# Reshaping a nanobody against a DUF7662 protein

The target is the DUF7662 domain-containing protein from Sphingobium lactosutens.

Target sequence: MRGTEKIMAGKYEALREHLKNCKFAEFELTFAKIEMIIGGPLPKSAYTPQFWANTSDLTQPQRKAIAASGFESFLISGSKKVKFKRL

Starting nanobody, numbered sequentially along the chain: QVQLVESGGGLVQPGGSLRLSCAASGFEFSRAIIAWFRQAPGKEREGVSWLSSRGNRPTYVDSVKDRFTISRHNANNTVYLQMNMLKPEDTAIYYCAAEFPKYDPDDGPYEVYWGQGTQVTVSS

Modelled complex:
Amino acid sequence: MRGTEKIMAGKYEALREHLKNCKFAEFELTFAKIEMIIGGPLPKSAYTPQFWANTSDLTQPQRKAIAASGFESFLISGSKKVKFKRL
Amino acid sequence: QVQLVESGGGLVQPGGSLRLSCAASGFEFSRAIIAWFRQAPGKEREGVSWLSSRGNRPTYVDSVKDRFTISRHNANNTVYLQMNMLKPEDTAIYYCAAEFPKYDPDDGPYEVYWGQGTQVTVSS
Repeated sequence: MRGTEKIMAGKYEALREHLKNCKFAEFELTFAKIEMIIGGPLPKSAYTPQFWANTSDLTQPQRKAIAASGFESFLISGSKKVKFKRL
Repeated sequence: QVQLVESGGGLVQPGGSLRLSCAASGFEFSRAIIAWFRQAPGKEREGVSWLSSRGNRPTYVDSVKDRFTISRHNANNTVYLQMNMLKPEDTAIYYCAAEFPKYDPDDGPYEVYWGQGTQVTVSS
């Protein structure tokens, strides 16, 4: 990967790379783990299911990153965890 | 054996300063992403600051930016959180957290490792 491409990457680029390199087809990540991956806080909207599972709105940066990695995601209600499943 | 040991907490007046330390052992510290989280009484644990393995782009939650500074000192396997202009709402147990890549997928998924925490109390 060229350095200029890395410089243009958004907040969720590290999550996209993590998911693309993941050998598992299905797994869960906690919010704390995702924040460690992206190196920063998740927004308050991340506590809603629509943040993770709205596949029709690819203008959102997290939706772009997850879709580009070949995964779909779902908030696990009440547990601050996100399930990822390879498409 | 992975260990993260926080120190430097205590009681301080509003407007005061504290420097938290986290001594790390049992893993390759220079490859780890290091962060500080905190948990106030009756509240959920929240992230405060993050520092990449290269140490060149610190990130802060908005409520502490311009007041807190994260740094790492790889030679002594220690991460620091300098906390200035402390407010009563900063009162919490502060936890050091680390994540590092694993070389062998048979060792299991990456995990976040936590220290035991150090209490910070900001009170007049």

Every structure and binding outcome here comes from computation rather than experiment.

## Step 1: T59N

Is complex formation favoured or disfavoured by the nanobody swap T59N? Strongly disfavoured, in the prediction. In CDR2, T59 hydrogen-bonds to the backbone of target G39 and rests against G40. Asparagine can also donate hydrogen bonds, yet the variant cannot be placed reliably, so the contacts leave the cause open.

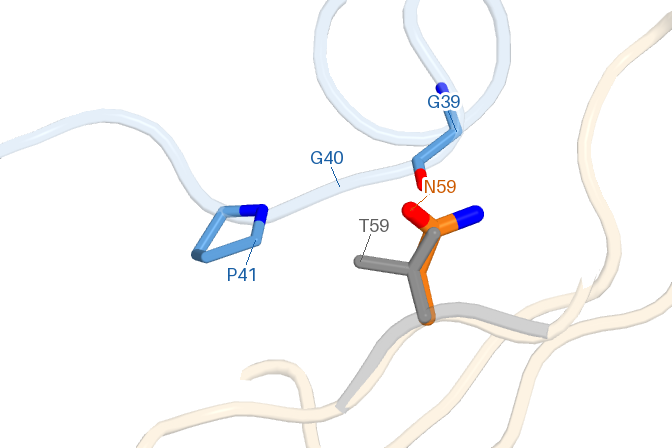
T59N overlaid on the earlier pose near target G39, G40 and P41, with the old side chain gray, the new one orange and target residues blue. These views use one predicted model apiece and draw its polar contacts as dashes; the description keeps to bonds found in a majority of the models.

## Step 2: E99F

Is this binder improved by E99F? It appears not; predicted binding worsens sharply. E99, in CDR3, lies against target M36. Phenylalanine usually suits a methionine neighbour, but no dependable binding arrangement emerges. Perhaps this position needs a polar group.

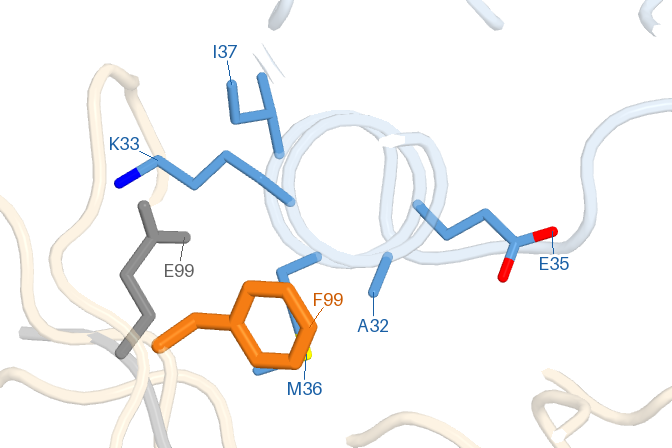
E99F overlaid on the earlier pose near target K33, M36 and I37.

## Step 3: I33P/V112L

Is I33P/V112L better, worse or the same as the best design so far? Better, as modelled, and both swaps are carried forward.

In CDR1, proline only grazes target M36, where isoleucine packed. In CDR3, leucine keeps valine's contacts with target K33 and M36 and adds A32. Elsewhere, binder F37 loses target M36, and binder P105 loses target K23. Leucine's longer reach may cover this helix better, though neither swap can take the credit alone.

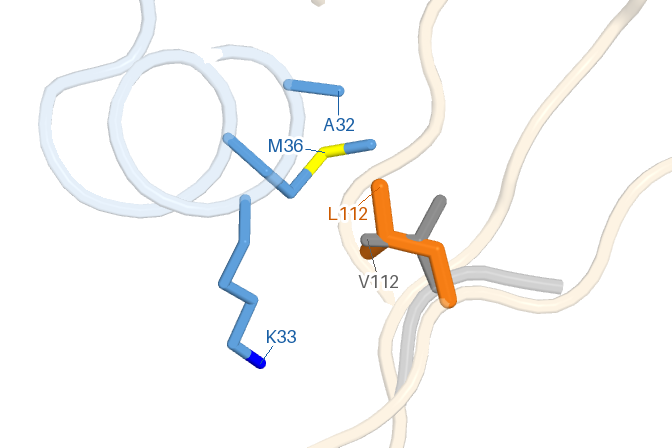
V112L beside target A32, K33 and M36.

## Step 4: W50E/P105Y

What happens to binding in the W50E/P105Y variant? It is predicted to fall steeply. W50, in CDR2, spreads across target E35, M36 and the G39–P41 loop, while P105 in CDR3 has no steady partner. The variant finds no convincing fit. Plausibly, glutamate gives up the broad ring and brings a like charge near target E35, though the tyrosine may contribute.

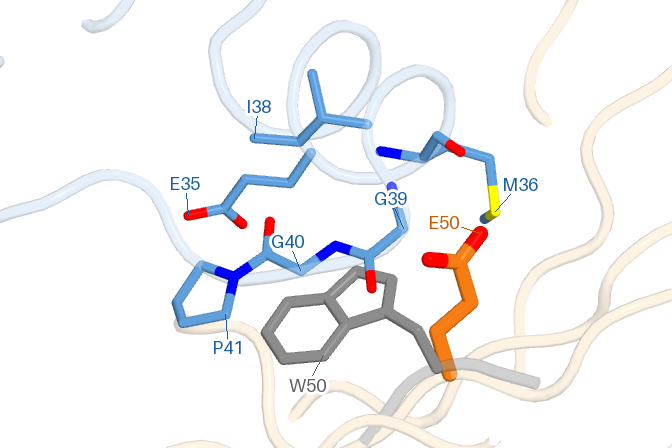
W50E overlaid on the earlier pose near target E35, M36 and G39–P41.

## Step 5: W50K/A98W/G108F

What does W50K/A98W/G108F do to affinity? It greatly lowers the computed affinity, leaving the binder's placement uncertain. Lysine could complement target E35 but lacks tryptophan's flat face. In CDR3, A98 and G108 only brush target M36 and F24, respectively, and large rings there may crowd the loop. Any of these swaps could be responsible.

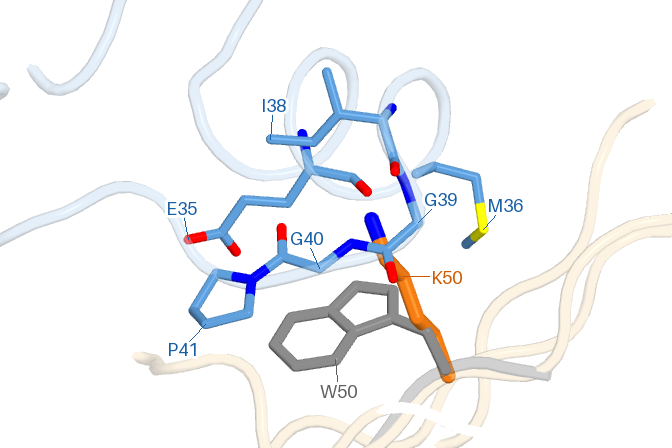
W50K overlaid on the earlier pose near target E35, M36 and G39–P41.

## Step 6: D107P/P109S

What verdict would you give D107P/P109S? Neutral; predicted binding is about flat, and the swaps are left behind.

The binder shifts on the target. In CDR3, D107 only skimmed target F24, whereas proline meets H18, C22 and F27. Serine gives up binder P109's contact with target F27, and binder D104 gains a salt bridge to target K23. Gains and losses seem to cancel.

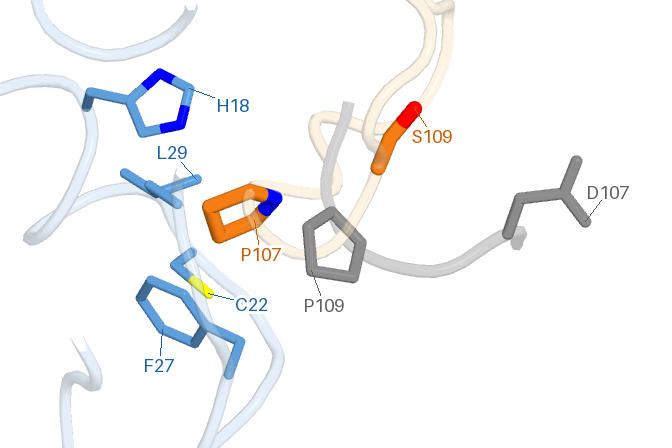
D107P/P109S near target H18, C22 and F27, with the old binder overlaid on the new pose.

## Step 7: A35G/Y110Q

Is complex formation favoured or disfavoured by A35G/Y110Q? Heavily disfavoured, as computed, with no trustworthy arrangement. A35 in CDR1 touches target M36, and Y110 in CDR3 lies against target H18 and K33. Removing both a methyl group and an aromatic ring probably costs packing, but their shares cannot be separated.

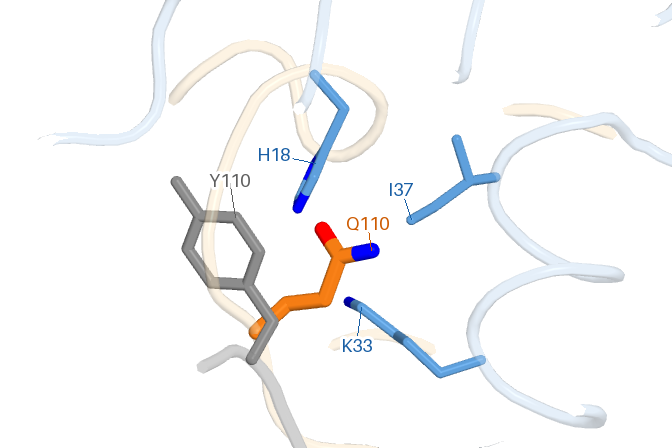
Y110Q overlaid on the earlier pose near target H18, K33 and I37.

## Step 8: L112S

Is this binder improved by L112S? It appears not; modelled binding is far worse. Leucine covers target A32, K33 and M36, whereas serine scarcely reaches K33. Binder F37 and A97 pick up target M36, and binder Y110 gains a backbone hydrogen bond with target K33, without making up the loss. This lone swap suggests that nonpolar coverage at 112 matters.

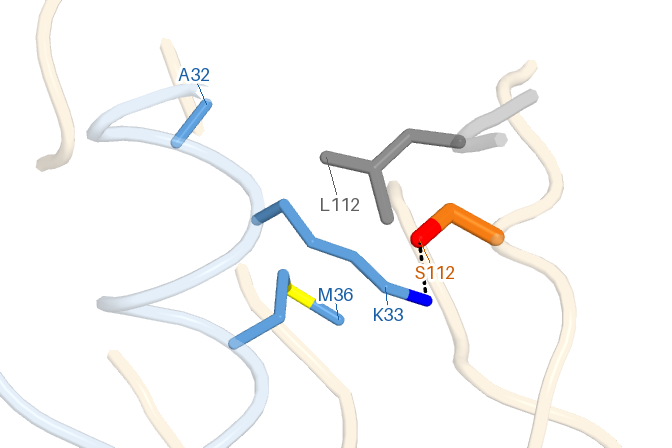
L112S beside target A32, K33 and M36.

## Step 9: T59N

With I33P/V112L now in place, is T59N better, worse or the same? About the same in predicted binding, so threonine stays. Asparagine preserves the hydrogen bond to target G39's backbone but loses the packing against that residue. Compare step 1: the same swap can fare very differently in another background.

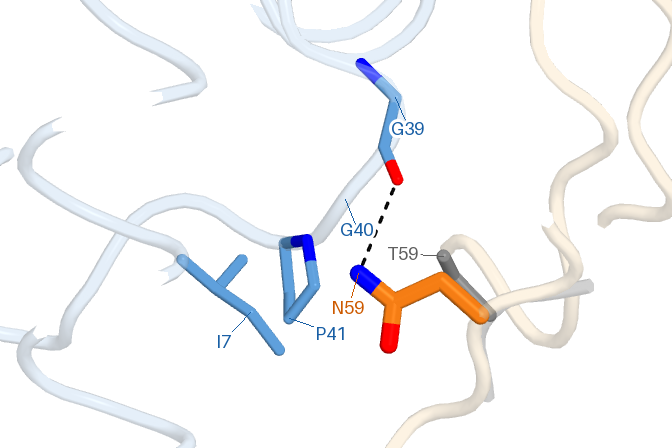
T59N beside target I7 and G39–P41.

## Step 10: E99Y

What happens to binding with E99Y? It is predicted to go up, and Y99 joins the best design so far.

Tyrosine surrenders glutamate's salt bridge to target K33, keeps the packing on K33 and M36, and reaches H18 and I37. Binder F37 regains target M36, and binder D107 forms a salt bridge with target K23. The ring seems to help by spanning two helices. Phenylalanine's poor showing in step 2 could reflect its missing hydroxyl or the earlier background.

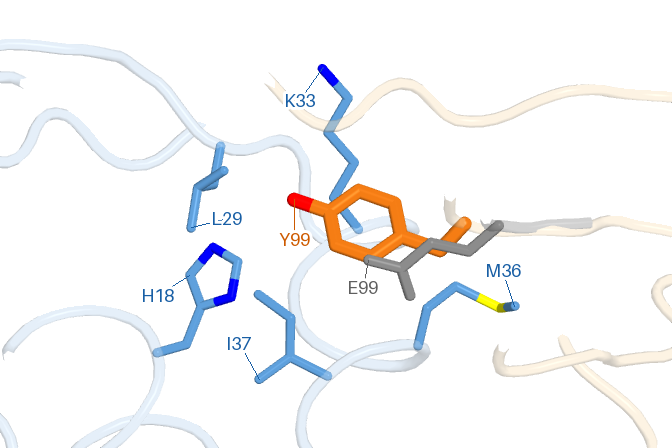
E99Y beside target H18, K33, M36 and I37.

## Step 11: Y110F

What does Y110F do to affinity? Nothing meaningful; computed affinity holds steady, and tyrosine is retained. Either ring rests on target H18, which suggests that the hydroxyl is dispensable here.

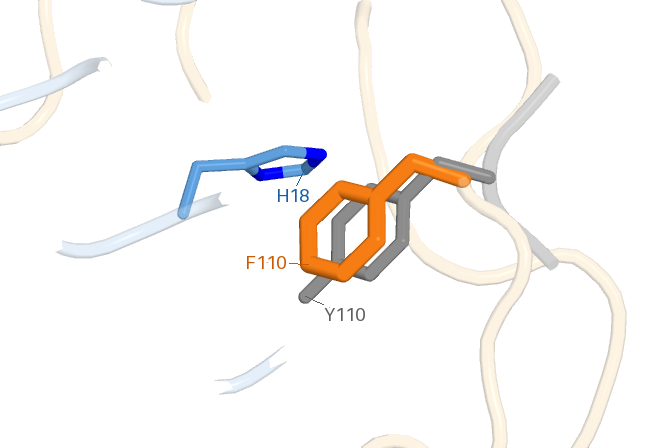
Y110F beside target H18.

## Step 12: A35I/Y110Q/L112T

What verdict would you give A35I/Y110Q/L112T? Very unfavourable; expected binding drops, and no clear complex emerges. Isoleucine may crowd target M36 where alanine fitted, glutamine removes the ring from target H18, and threonine offers target A32, K33 and M36 less nonpolar surface. Each is a plausible cause.

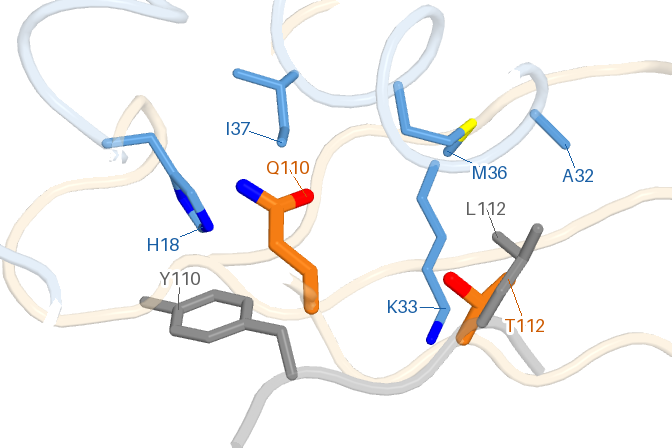
L112T and Y110Q overlaid on the earlier pose near target H18, A32, K33 and M36.

## Step 13: W50K/D107Q/P109M

Is complex formation favoured or disfavoured by W50K/D107Q/P109M? Strongly disfavoured in the prediction, which settles on no reliable placement. Binder P109 only brushed target F24, but neutral glutamine cannot keep D107's salt bridge to target K23. Lysine also removes the ring covering target E35, M36 and G39–P41. Losing W50 again accompanies a large drop, though always alongside other swaps.

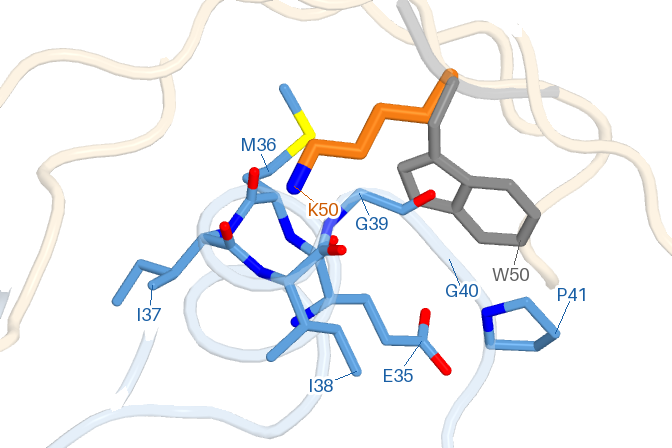
W50K overlaid on the earlier pose near target E35, M36 and G39–P41.

## Step 14: Y99E/L112W

Is this binder improved by Y99E/L112W? It appears not; predicted binding is much weaker and the fit unresolved. Restoring glutamate removes the ring that reached target H18 and I37. Earlier designs tolerated E99, however, so tryptophan is probably too bulky for leucine's place against target A32, K33 and M36.

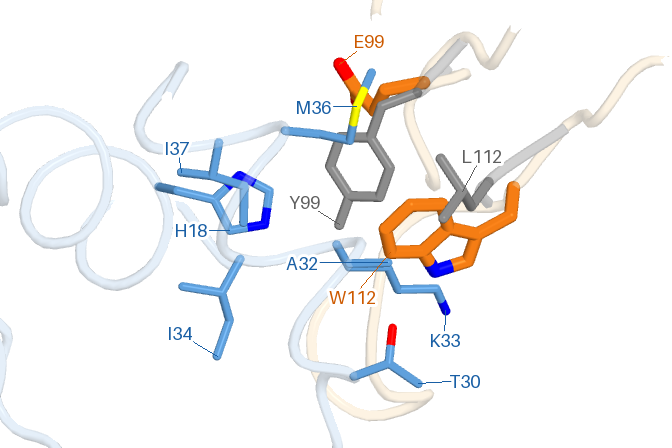
L112W and Y99E overlaid on the earlier pose near target H18, A32, K33, M36 and I37.

## Step 15: L112Q

Is L112Q better, worse or the same as the best design so far? Far worse, as modelled, with no credible placement. Glutamine is close to leucine in size, but its polar amide seems ill suited to target A32, M36 and the hydrocarbon stem of K33. Size alone appears insufficient.

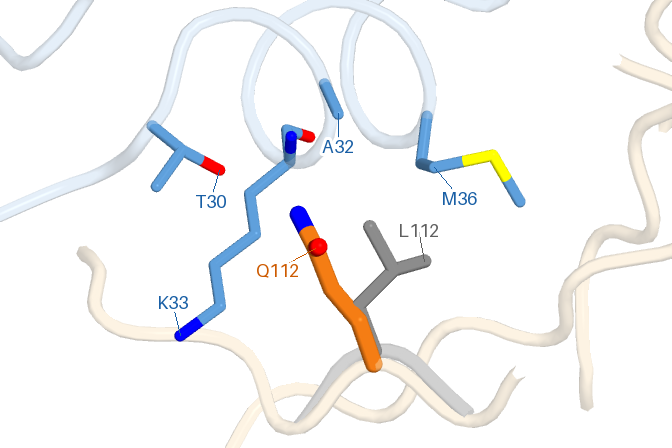
L112Q overlaid on the earlier pose near target A32, K33 and M36.

## Step 16: P58A/P105D/D107S

What happens to binding with P58A/P105D/D107S? It is expected to rise, and all three swaps are kept.

The salt bridge to target K23 moves from binder position 107 to 105, where proline had no steady contact. Binder S107 now makes a backbone-to-backbone hydrogen bond with the same lysine. Position 58, in CDR2, has no consistent target contact before or after. Holding the lysine by both charge and backbone may explain the gain, though no swap is isolated.

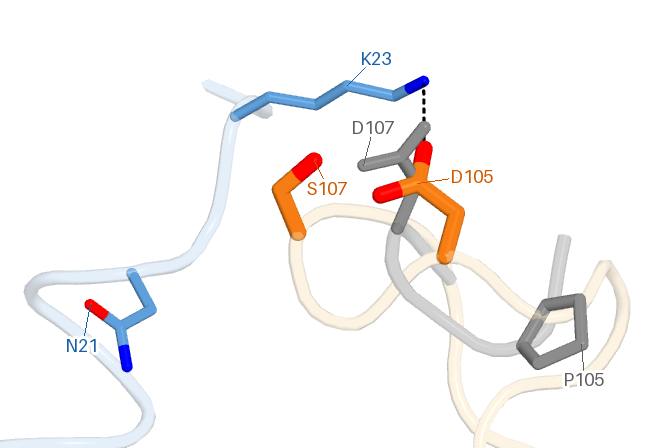
D107S and P105D beside target N21 and K23.

## Step 17: A97M/S107L

What does A97M/S107L do to affinity? It lowers the predicted affinity sharply, and neither swap is kept.

In CDR3, methionine presses on target M36, which alanine only grazed, while binder F37 and L112 lose that contact. L107 drops the backbone hydrogen bond to target K23, and binder D105 loses its salt bridge. A new bridge from binder E111 to target K33 does not compensate. The added bulk seems to displace useful contacts.

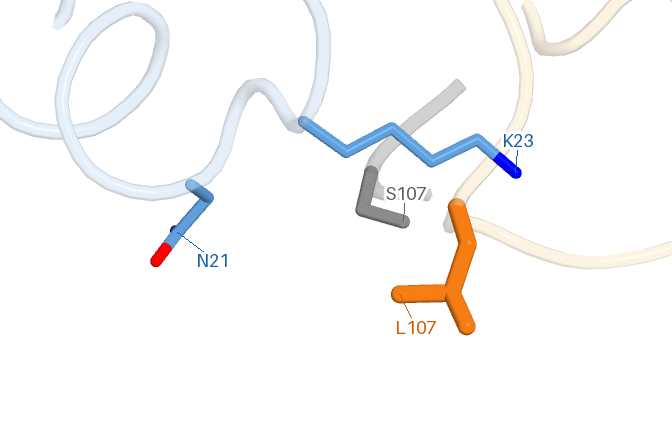
S107L beside target N21 and K23.

## What this target wants

The best design overall comes from step 16 and carries I33P/P58A/E99Y/P105D/D107S/V112L. It is predicted to bind far better than the start, with a confidently modelled interface.

Final sequence: QVQLVESGGGLVQPGGSLRLSCAASGFEFSRAPIAWFRQAPGKEREGVSWLSSRGNRATYVDSVKDRFTISRHNANNTVYLQMNMLKPEDTAIYYCAAYFPKYDDDSGPYELYWGQGTQVTVSS

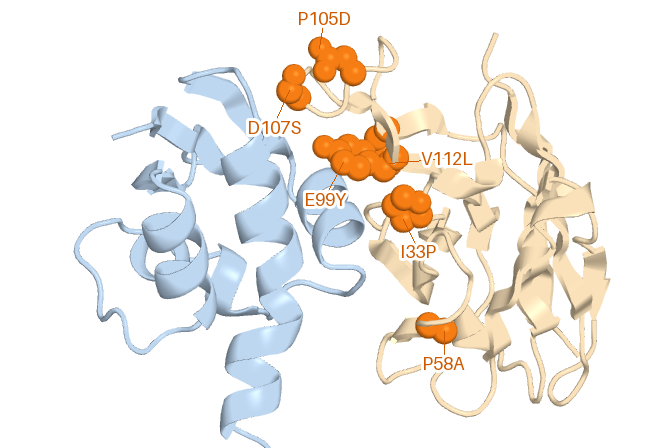
The final complex, with the target pale blue, the binder pale orange and side chains that differ from the start as orange spheres.

The predictions favour close packing around target M36, supplied by binder A35, F37, W50, Y99 and L112. The clearest preferences are tyrosine at 99, reaching target H18 and I37, and a medium-sized nonpolar side chain, leucine, at 112. Either tyrosine or phenylalanine serves at 110. Support for a small alanine at 35 and a broad tryptophan at 50 comes only from combined swaps.

Around that core, the favoured design makes polar contacts: acidic D105 and the backbone of S107 with target K23, T59 with the backbone of target G39, and framework E44 with target K80.

The predictions argue against polar side chains at binder position 112. More tentatively, they discourage charged replacements for W50, glutamine at 110, and extra bulk at 35, 97 or 112.